# Designing a minibinder for a DUF222 domain-containing protein

The target is a DUF222 domain-containing protein from Actinomycetota.

Target sequence: MRQAGPVRFTEHELTVALTGAAKSVLATQDRSVRKGQRTEDEAWEALSRFERFQMLDGLGTQLLPALVALPDVEVTPGERPTFTDAQVRTAVEERLGDERGVRRKALLTARVALVKLALECLPPRQDPDALIVPDHL

Starting binder: QLSEDEDFRLYLLFKLIFGGKGDIDISKLTEEQLEYLRKHFSPEYWERFIKFLKKYKEWKKEKKQ

Modelled complex:
């Protein structure tokens, strides 16, 4: 089975990235946050554990195929990986599936934005030996 | 909150093992994948994850009534 070769992200890194994206998505949807009545973090903590997990699961389903399709780049410990807009778009396009026409273009735009949002939330790389499990060993 | 992050880390790891596809089926793991999981996750995390996932599936089912 083929998956991107050496691990580019640890499971911790992906968790932090998806959580940050989920909080941002929640903040755009939450009227209280938009009106400045509560912070993004307050809205996130007001969800139940299962509701937070459901949001993370939903985003993971949408974004993981694209995130693992990103090219393998070298990351200095203490820094985070960066990707060009073209790299992100290519990874997203590769994993969009069967959508066509105007719906495909809209989906591509939305998913690129979500992937970029998740990538901006990545923590600095801490342990070069920490690995995401490959799809085969 | 931190234990929630650990549960999601393990769930995310399983999704990566299955290529981002739907359901996690532990019976389909190779011995190599099982050894990797045993090496990197304690029995306590494994037990907790299985319990959490079971409760999550029940919670989703109740929300659909």
């Amino acid at each position: 089975m083929r998956q991107a070769g050496p691990v580019r992200f640890t499971e911790h890194e992906l968790t932090v990235a998806l959580t940050g994206a989920a909080k941002s998505v929640l903040a755009t949807q939450d009227r209280s946050v938009r009106k400045g009545q509560r912070t993004e973090d307050e809205a996130w903590e007001a969800l139940s554990r299962f509701e937070r997990f459901q949001m993370l699961d939903g985003l993971g389903t949408q974004l993981l195929p694209a995130l693992v399709a990103l090219p393998d780049v070298e990351v200095t410990p203490g820094e985070r990986p960066t990707f060009t807009d073209a790299q992100v778009r290519t990874a997203v396009e590769e994993r969009l599936g069967d959508e066509r026409g105007v719906r495909r273009k809209a989906l591509l735009t939305a998913r690129v934005a979500l992937v970029k949002l998740a990538l901006e939330c990545l923590p600095p790389r801490q342990d070069p030996d920490a690995l995401i499990v490959p799809d085969h060993l | 909150q931190l234990s929630e992050d650990e549960d999601f880390r393990l769930y995310l790891l399983f999704k990566l093992i299955f290529g981002g596809k739907g359901d996690i089926d532990i019976s389909k793991l190779t011995e190599e994948q099982l050894e990797y999981l045993r090496k990197h996750f304690s029995p306590e995390y494994w037990e907790r994850f299985i319990k959490f996932l079971k409760k999550y599936k029940e919670w989703k089912k109740e929300k659909k009534q």

All structures and binding outcomes here are computed predictions, and none has been measured.

## Trial 1

Problem: Is R9E+K15R likely to gain or lose affinity relative to the starting binder, the first baseline?

Solution: It is predicted to lose affinity. Binder R9 and K15, in helix 1, originally form salt bridges with target E11 and D57, respectively. The variant cannot be placed reliably, but E9 may repel target E11. The baseline stays.

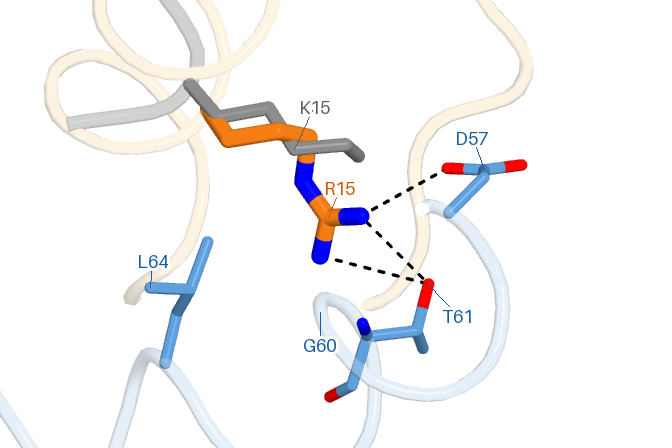
K15R near target D57, G60, T61 and L64, with the old side chain gray, the new one orange and target residues blue. The close-ups each come from a single predicted structure, whose polar contacts are dashed; the text counts only contacts that most of the models share.

## Trial 2

Problem: Would L13K+G19L be a gain or a loss for binding?

Solution: A predicted gain. Binder L13 only grazes target V133, whereas K13 pairs with target E11. In a binder loop, G19 has no lasting contact, while L19 rests against target P65 and V68. Charge pairing and hydrophobic burial may both help, though the pose also shifts. This becomes the baseline.

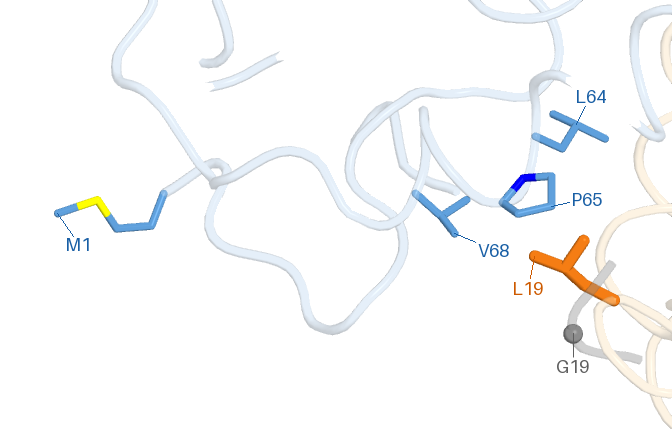
G19L near target M1, L64, P65 and V68.

## Trial 3

Problem: How would D5E+F8Y+W59Y affect complex formation?

Solution: It is predicted to be disfavoured. In helix 3, binder W59 covers target R49, F50 and F53, but the smaller Y59 reaches only F50. That loss may outweigh binder E5's new hydrogen bond to target H12. Binder Y8 adds target L18 but brings a hydroxyl into a largely nonpolar patch. Nothing is kept.

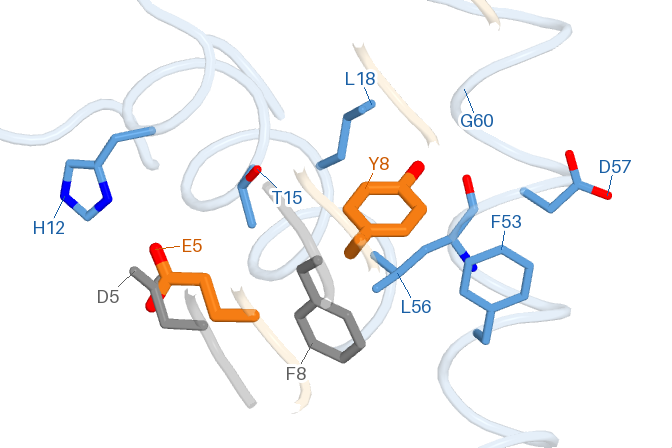
F8Y and D5E near target H12, T15, L18, F53 and L56.

## Trial 4

Problem: True or false: D7E+K13R would boost affinity.

Solution: False; predicted affinity goes down. Binder E7 gains a salt bridge to target R49, and binder R13 preserves the one to target E11. However, the pose moves, separating binder W59 from target F53 and binder K63 from target F50, which may be the cost. The baseline stands.

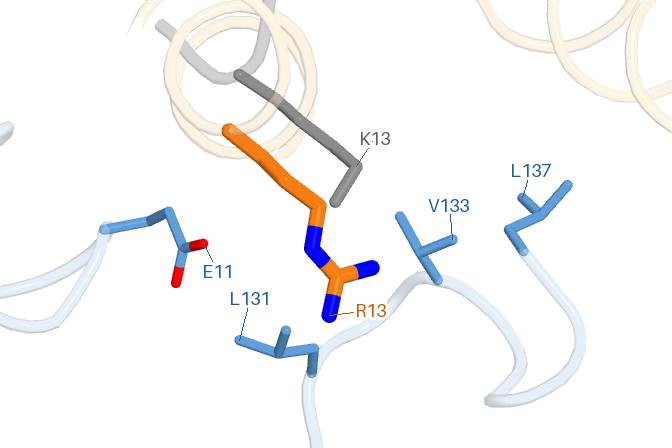
K13R near target E11, L131, V133 and L137.

## Trial 5

Problem: Is binding lost, preserved or gained with F8A+R9N+W59I?

Solution: Predicted binding declines sharply. In the baseline, binder F8 lies against target T15, F53 and L56, binder R9 against target E11, H12 and T15, and binder W59 against the patch around target F50. Shrinking all three probably removes too much surface, and no dependable pose emerges. All three are dropped.

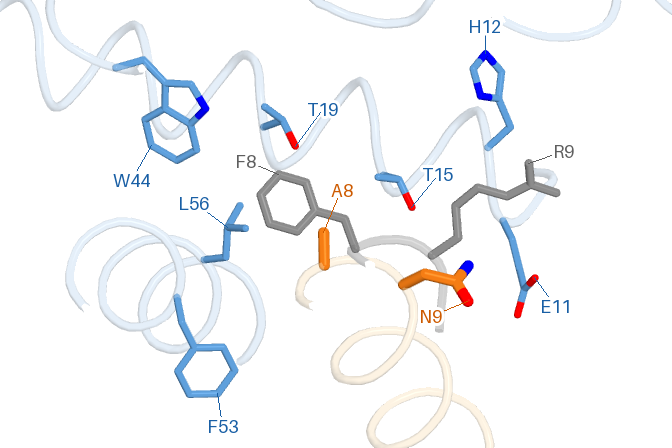
F8A and R9N near target E11, H12, T15, F53 and L56.

## Trial 6

Problem: With F52V+K63N, would the complex be more or less stable?

Solution: Less stable, by prediction. In helix 3, binder F52 meets target F53, while binder K63 touches target F50 and hydrogen-bonds to target Q54. Shorter side chains may fall short of these partners, though the variant's placement is uncertain. Neither is kept.

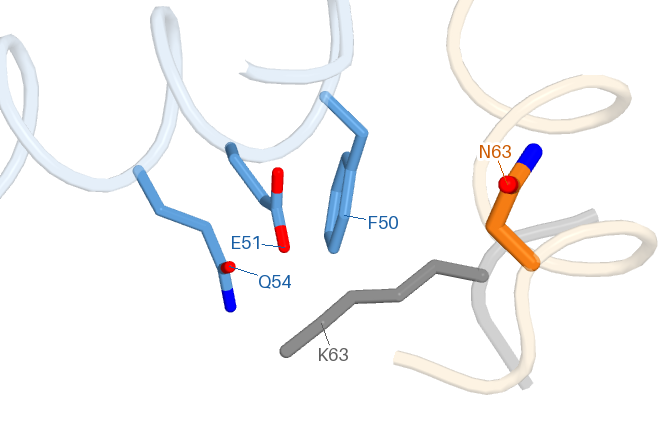
K63N, laid onto the baseline pose, near target F50, E51 and Q54.

## Trial 7

Problem: Is D7E+K63Q likely to gain or lose affinity?

Solution: It is expected to lose affinity. Binder E7 bridges to target R49, but Q63 gives up the lysine's contacts with target F50 and Q54. The binder repositions, and its F52 and Y56 leave target F53 while its W59 leaves target F50. New contacts elsewhere apparently cannot replace this aromatic packing. The baseline stays.

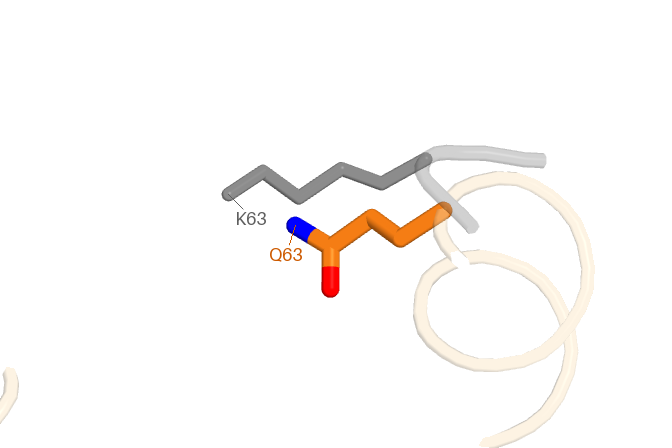
K63Q, with the old binder laid onto the new pose and no target residue close enough to draw.

## Trial 8

Problem: Would F52Y+K60F be a gain or a loss for binding?

Solution: A large predicted loss. Binder F52 and K60 originally contact target F53 and F50, respectively. An added hydroxyl or a bulky ring might disturb that fit, but without a trustworthy pose the cause is unresolved. Both are discarded.

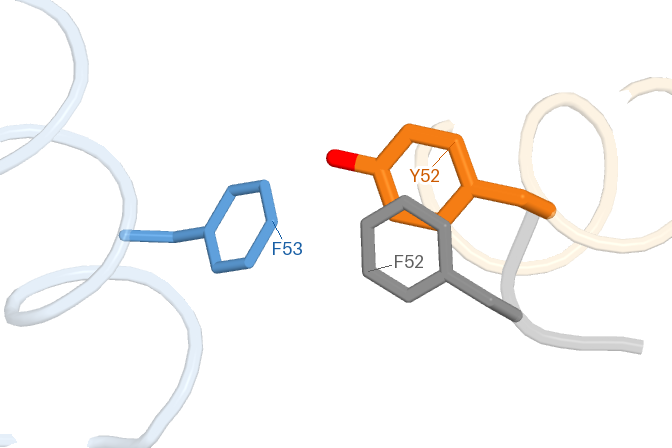
F52Y beside target F53.

## Trial 9

Problem: How would Y45E affect complex formation?

Solution: It is predicted to be favoured. Neither residue at this helix 3 position holds a target contact, so the effect seems indirect. Binder F52 and K55 now reach target F50, and binder W59 trades target F53 for E51, while some other contacts lapse. Y45E joins the baseline.

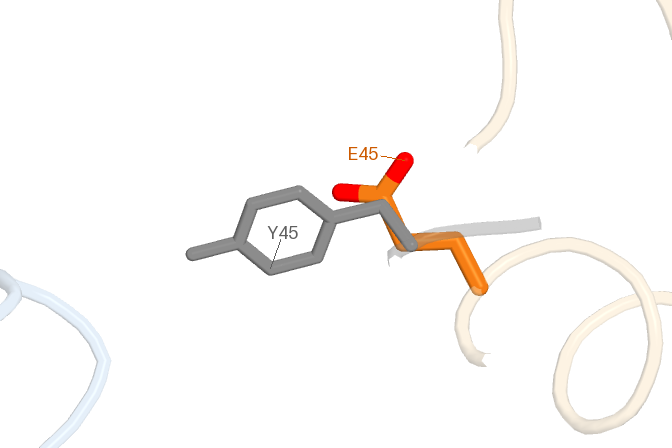
Y45E, with no target residue close enough to draw.

## Trial 10

Problem: True or false: L12I+S27T would boost affinity.

Solution: True, predicted affinity goes up. Binder L12 touches target L14, T15 and L64, whereas I12 retains only L14, and binder loop position 27 stays off the interface. Binder F8 gains target R52, and binder K13 gains a salt bridge to target E11. Isoleucine's branching may seat helix 1 differently, but its effect is not isolated. Both carry forward.

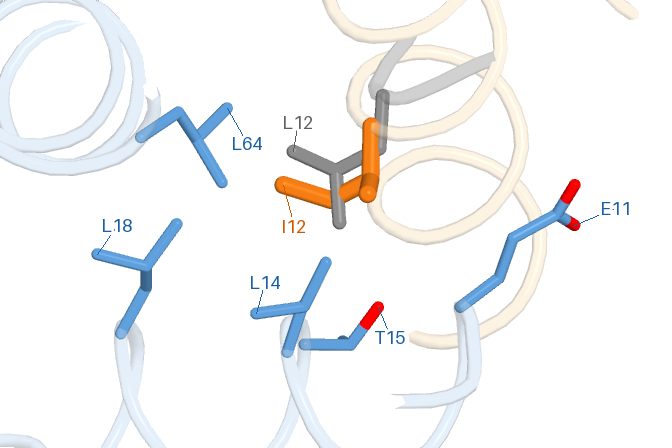
L12I near target E11, L14, T15, L18 and L64.

## Trial 11

Problem: Is binding lost, preserved or gained with D23P+R48A?

Solution: Predicted binding declines. Binder loop residue D23 brushes target T61, while P23 and both residues at binder position 48 lack persistent contacts. Proline may reshape the loop, and farther away binder E4 loses its packing with target R49, as does binder F52 with target F50. The baseline stands.

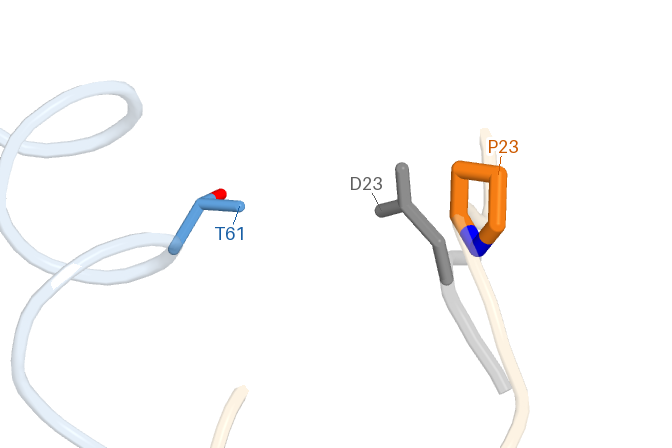
D23P near target T61.

## Trial 12

Problem: With F14M+K15R+K60M, would the complex be more or less stable?

Solution: More stable, as modelled. Binder K15 hydrogen-bonds to target T61, whereas R15 forms a salt bridge with target D57, and both touch target L64. Binder position 14 stays off the interface, and position 60 still only skims target Q54. Arginine's reach is a plausible but unisolated explanation. All three enter the baseline.

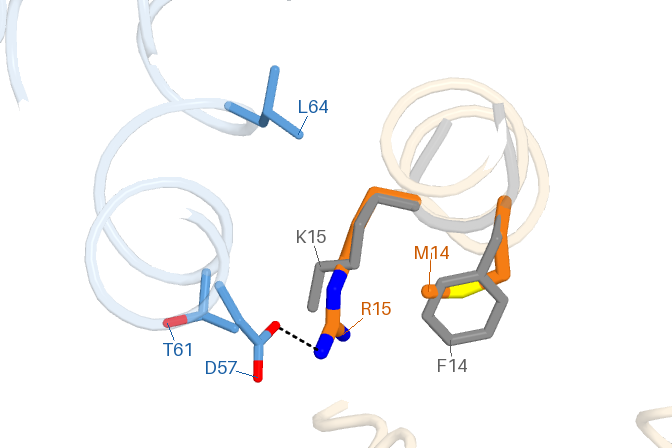
K15R and F14M with target D57, T61 and L64.

## Trial 13

Problem: Is K13G+K55Y likely to gain or lose affinity?

Solution: Likely neither; predicted affinity holds. Binder G13 forfeits the salt bridge to target E11. Binder Y55 keeps contact with target F50 and removes a positive charge near target R49. These effects may cancel, or both may be small. The baseline is unchanged.

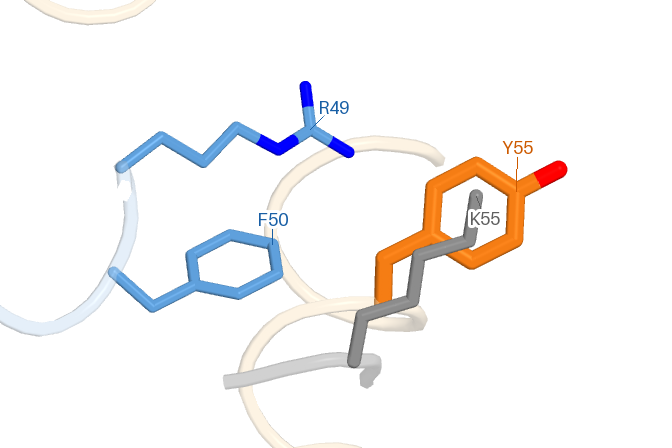
K55Y beside target R49 and F50.

## Trial 14

Problem: Would R9E alone be a gain or a loss for binding?

Solution: A predicted loss. Binder E9 hydrogen-bonds to target H12, but the salt bridges from binder positions 9 and 13 to target E11 both disappear. Placing one acid beside another probably costs more than the hydrogen bond returns. R9 stays.

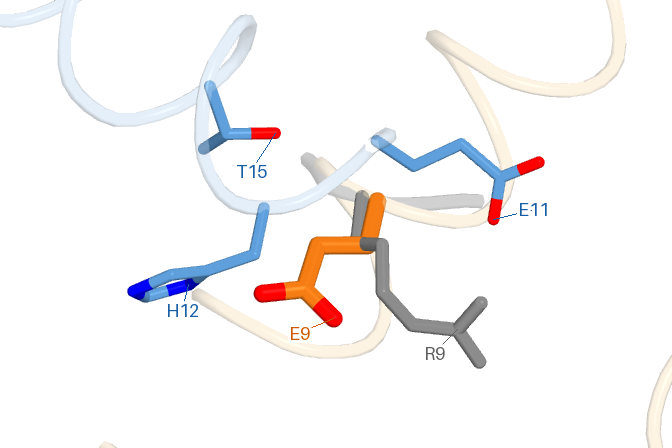
R9E near target E11, H12 and T15.

## Trial 15

Problem: How would I12M+L19M affect complex formation?

Solution: It is predicted to be disfavoured. Binder M12 exchanges target T15 for E11 and L64, and binder M19 exchanges target P65 for L64. Binder Y11 loses its hydrogen bond to the backbone of target D57, and binder K13 its salt bridge. Flexible methionines may hold this region less precisely than branched residues. Neither is kept.

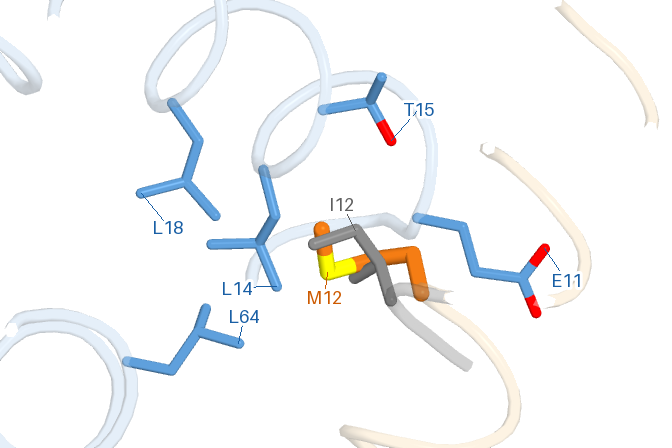
I12M near target E11, L14, T15, L18 and L64.

## Trial 16

Problem: True or false: R9E+K21Q+I26L would boost affinity.

Solution: False; predicted affinity falls steeply. Binder E9 again swaps the salt bridge with target E11 for a hydrogen bond to target H12. In the binder loop, position 21 remains unengaged and position 26 still meets target F53. Binder Y11 loses target L56 and the D57 backbone, perhaps compounding the charge reversal. The baseline stays.

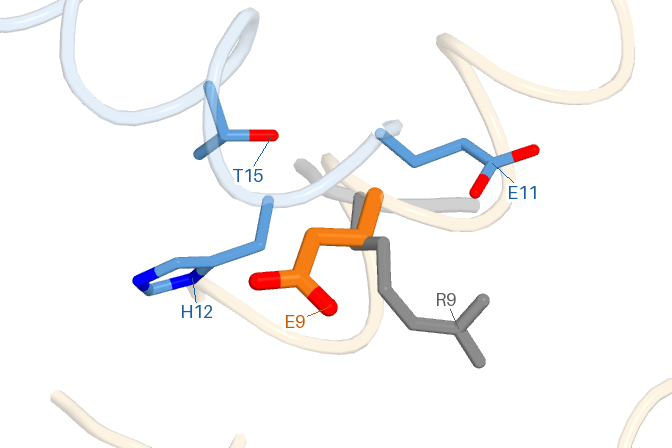
R9E with target E11, H12 and T15.

## Trial 17

Problem: Is binding lost, preserved or gained with D5E+K63Q?

Solution: It is predicted to be preserved. Binder D5 grazes target T15, and E5 adds only a glancing contact with target H12. Neither residue at binder position 63 now engages the target, so both sites appear peripheral. The baseline is retained.

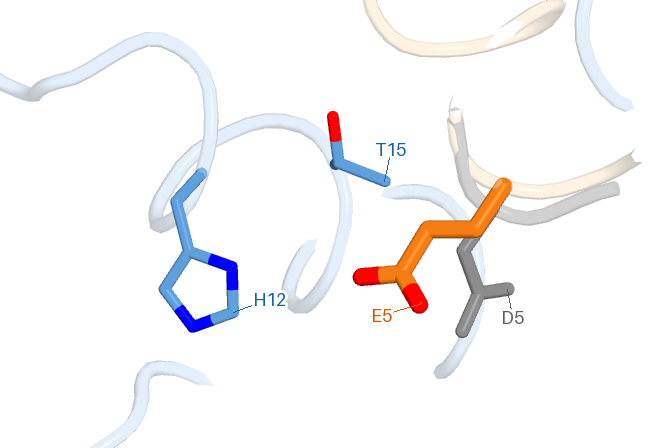
D5E near target H12 and T15.

## Trial 18

Problem: With D7E+I26L, would the complex be more or less stable?

Solution: Less stable, by prediction. Binder E7 keeps the salt bridge to target R49, and binder L26 stays against target F53. Binder I12 moves from target T15 to L64, and binder K13 loses its salt bridge, but these changes do not clearly explain the decline. Both mutations are dropped.

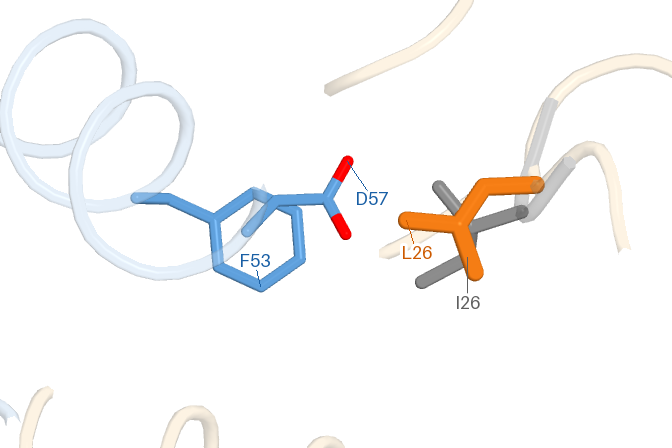
I26L near target F53 and D57.

## Trial 19

Problem: Is L16Y+Y56F likely to gain or lose affinity?

Solution: It is expected to lose affinity. Binder Y16 keeps target L14 and adds a hydrogen bond to the backbone of target F9. Binder F56 keeps target F50 and F53 and adds Q54. However, binder F8, R9 and Y11 lose packing with target R52, E11 and L56, respectively, suggesting that helix 1 sits less well despite its new contacts. Neither is kept.

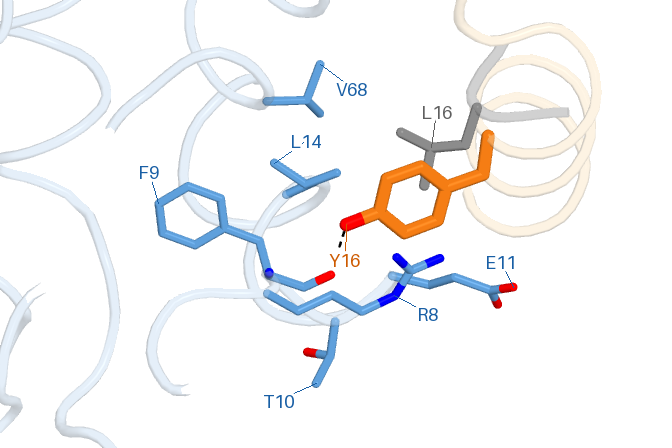
L16Y near target R8, F9, T10, E11, L14 and V68.

## What the target wants from a binder

The best design comes from trial 12 and carries L12I+L13K+F14M+K15R+G19L+S27T+Y45E+K60M. It is predicted to bind far better than the start, with a confidently modelled interface.

Final binder: QLSEDEDFRLYIKMRLIFLGKGDIDITKLTEEQLEYLRKHFSPEEWERFIKFLKKYKEWMKEKKQ

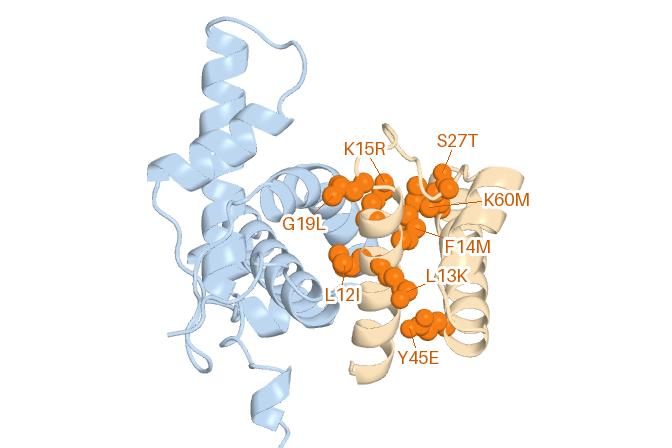
The final complex, with the target pale blue, the binder pale orange and side chains that differ from the start as orange spheres.

Along helix 1, the predictions favour complementary charges: binder E4 and D7 facing target R52 and R49, binder R9 and K13 facing target E11, and binder R15 facing target D57. Of these, K13 may be dispensable. Binder F8 and Y11 cover target F53 and L56, with Y11 also hydrogen-bonding to target D57.

Branched hydrophobic residues are favoured too: binder I12 and L16 at target L14, binder L19 at target P65 and V68, and binder I26 at target F53. On helix 3, the preference is for aromatic F52, Y56 and W59 around target F50 and F53, with binder E45 apparently helping indirectly.

The clearest thing to avoid is an acid at binder position 9. The predictions also disfavour variants that replace F8, F52 or W59, carry D7E or I26L, or contain I12M+L19M or L16Y+Y56F, although these mutations appear only in combinations. An added salt bridge or hydrogen bond does not reliably improve predicted binding when the surrounding packing is disturbed.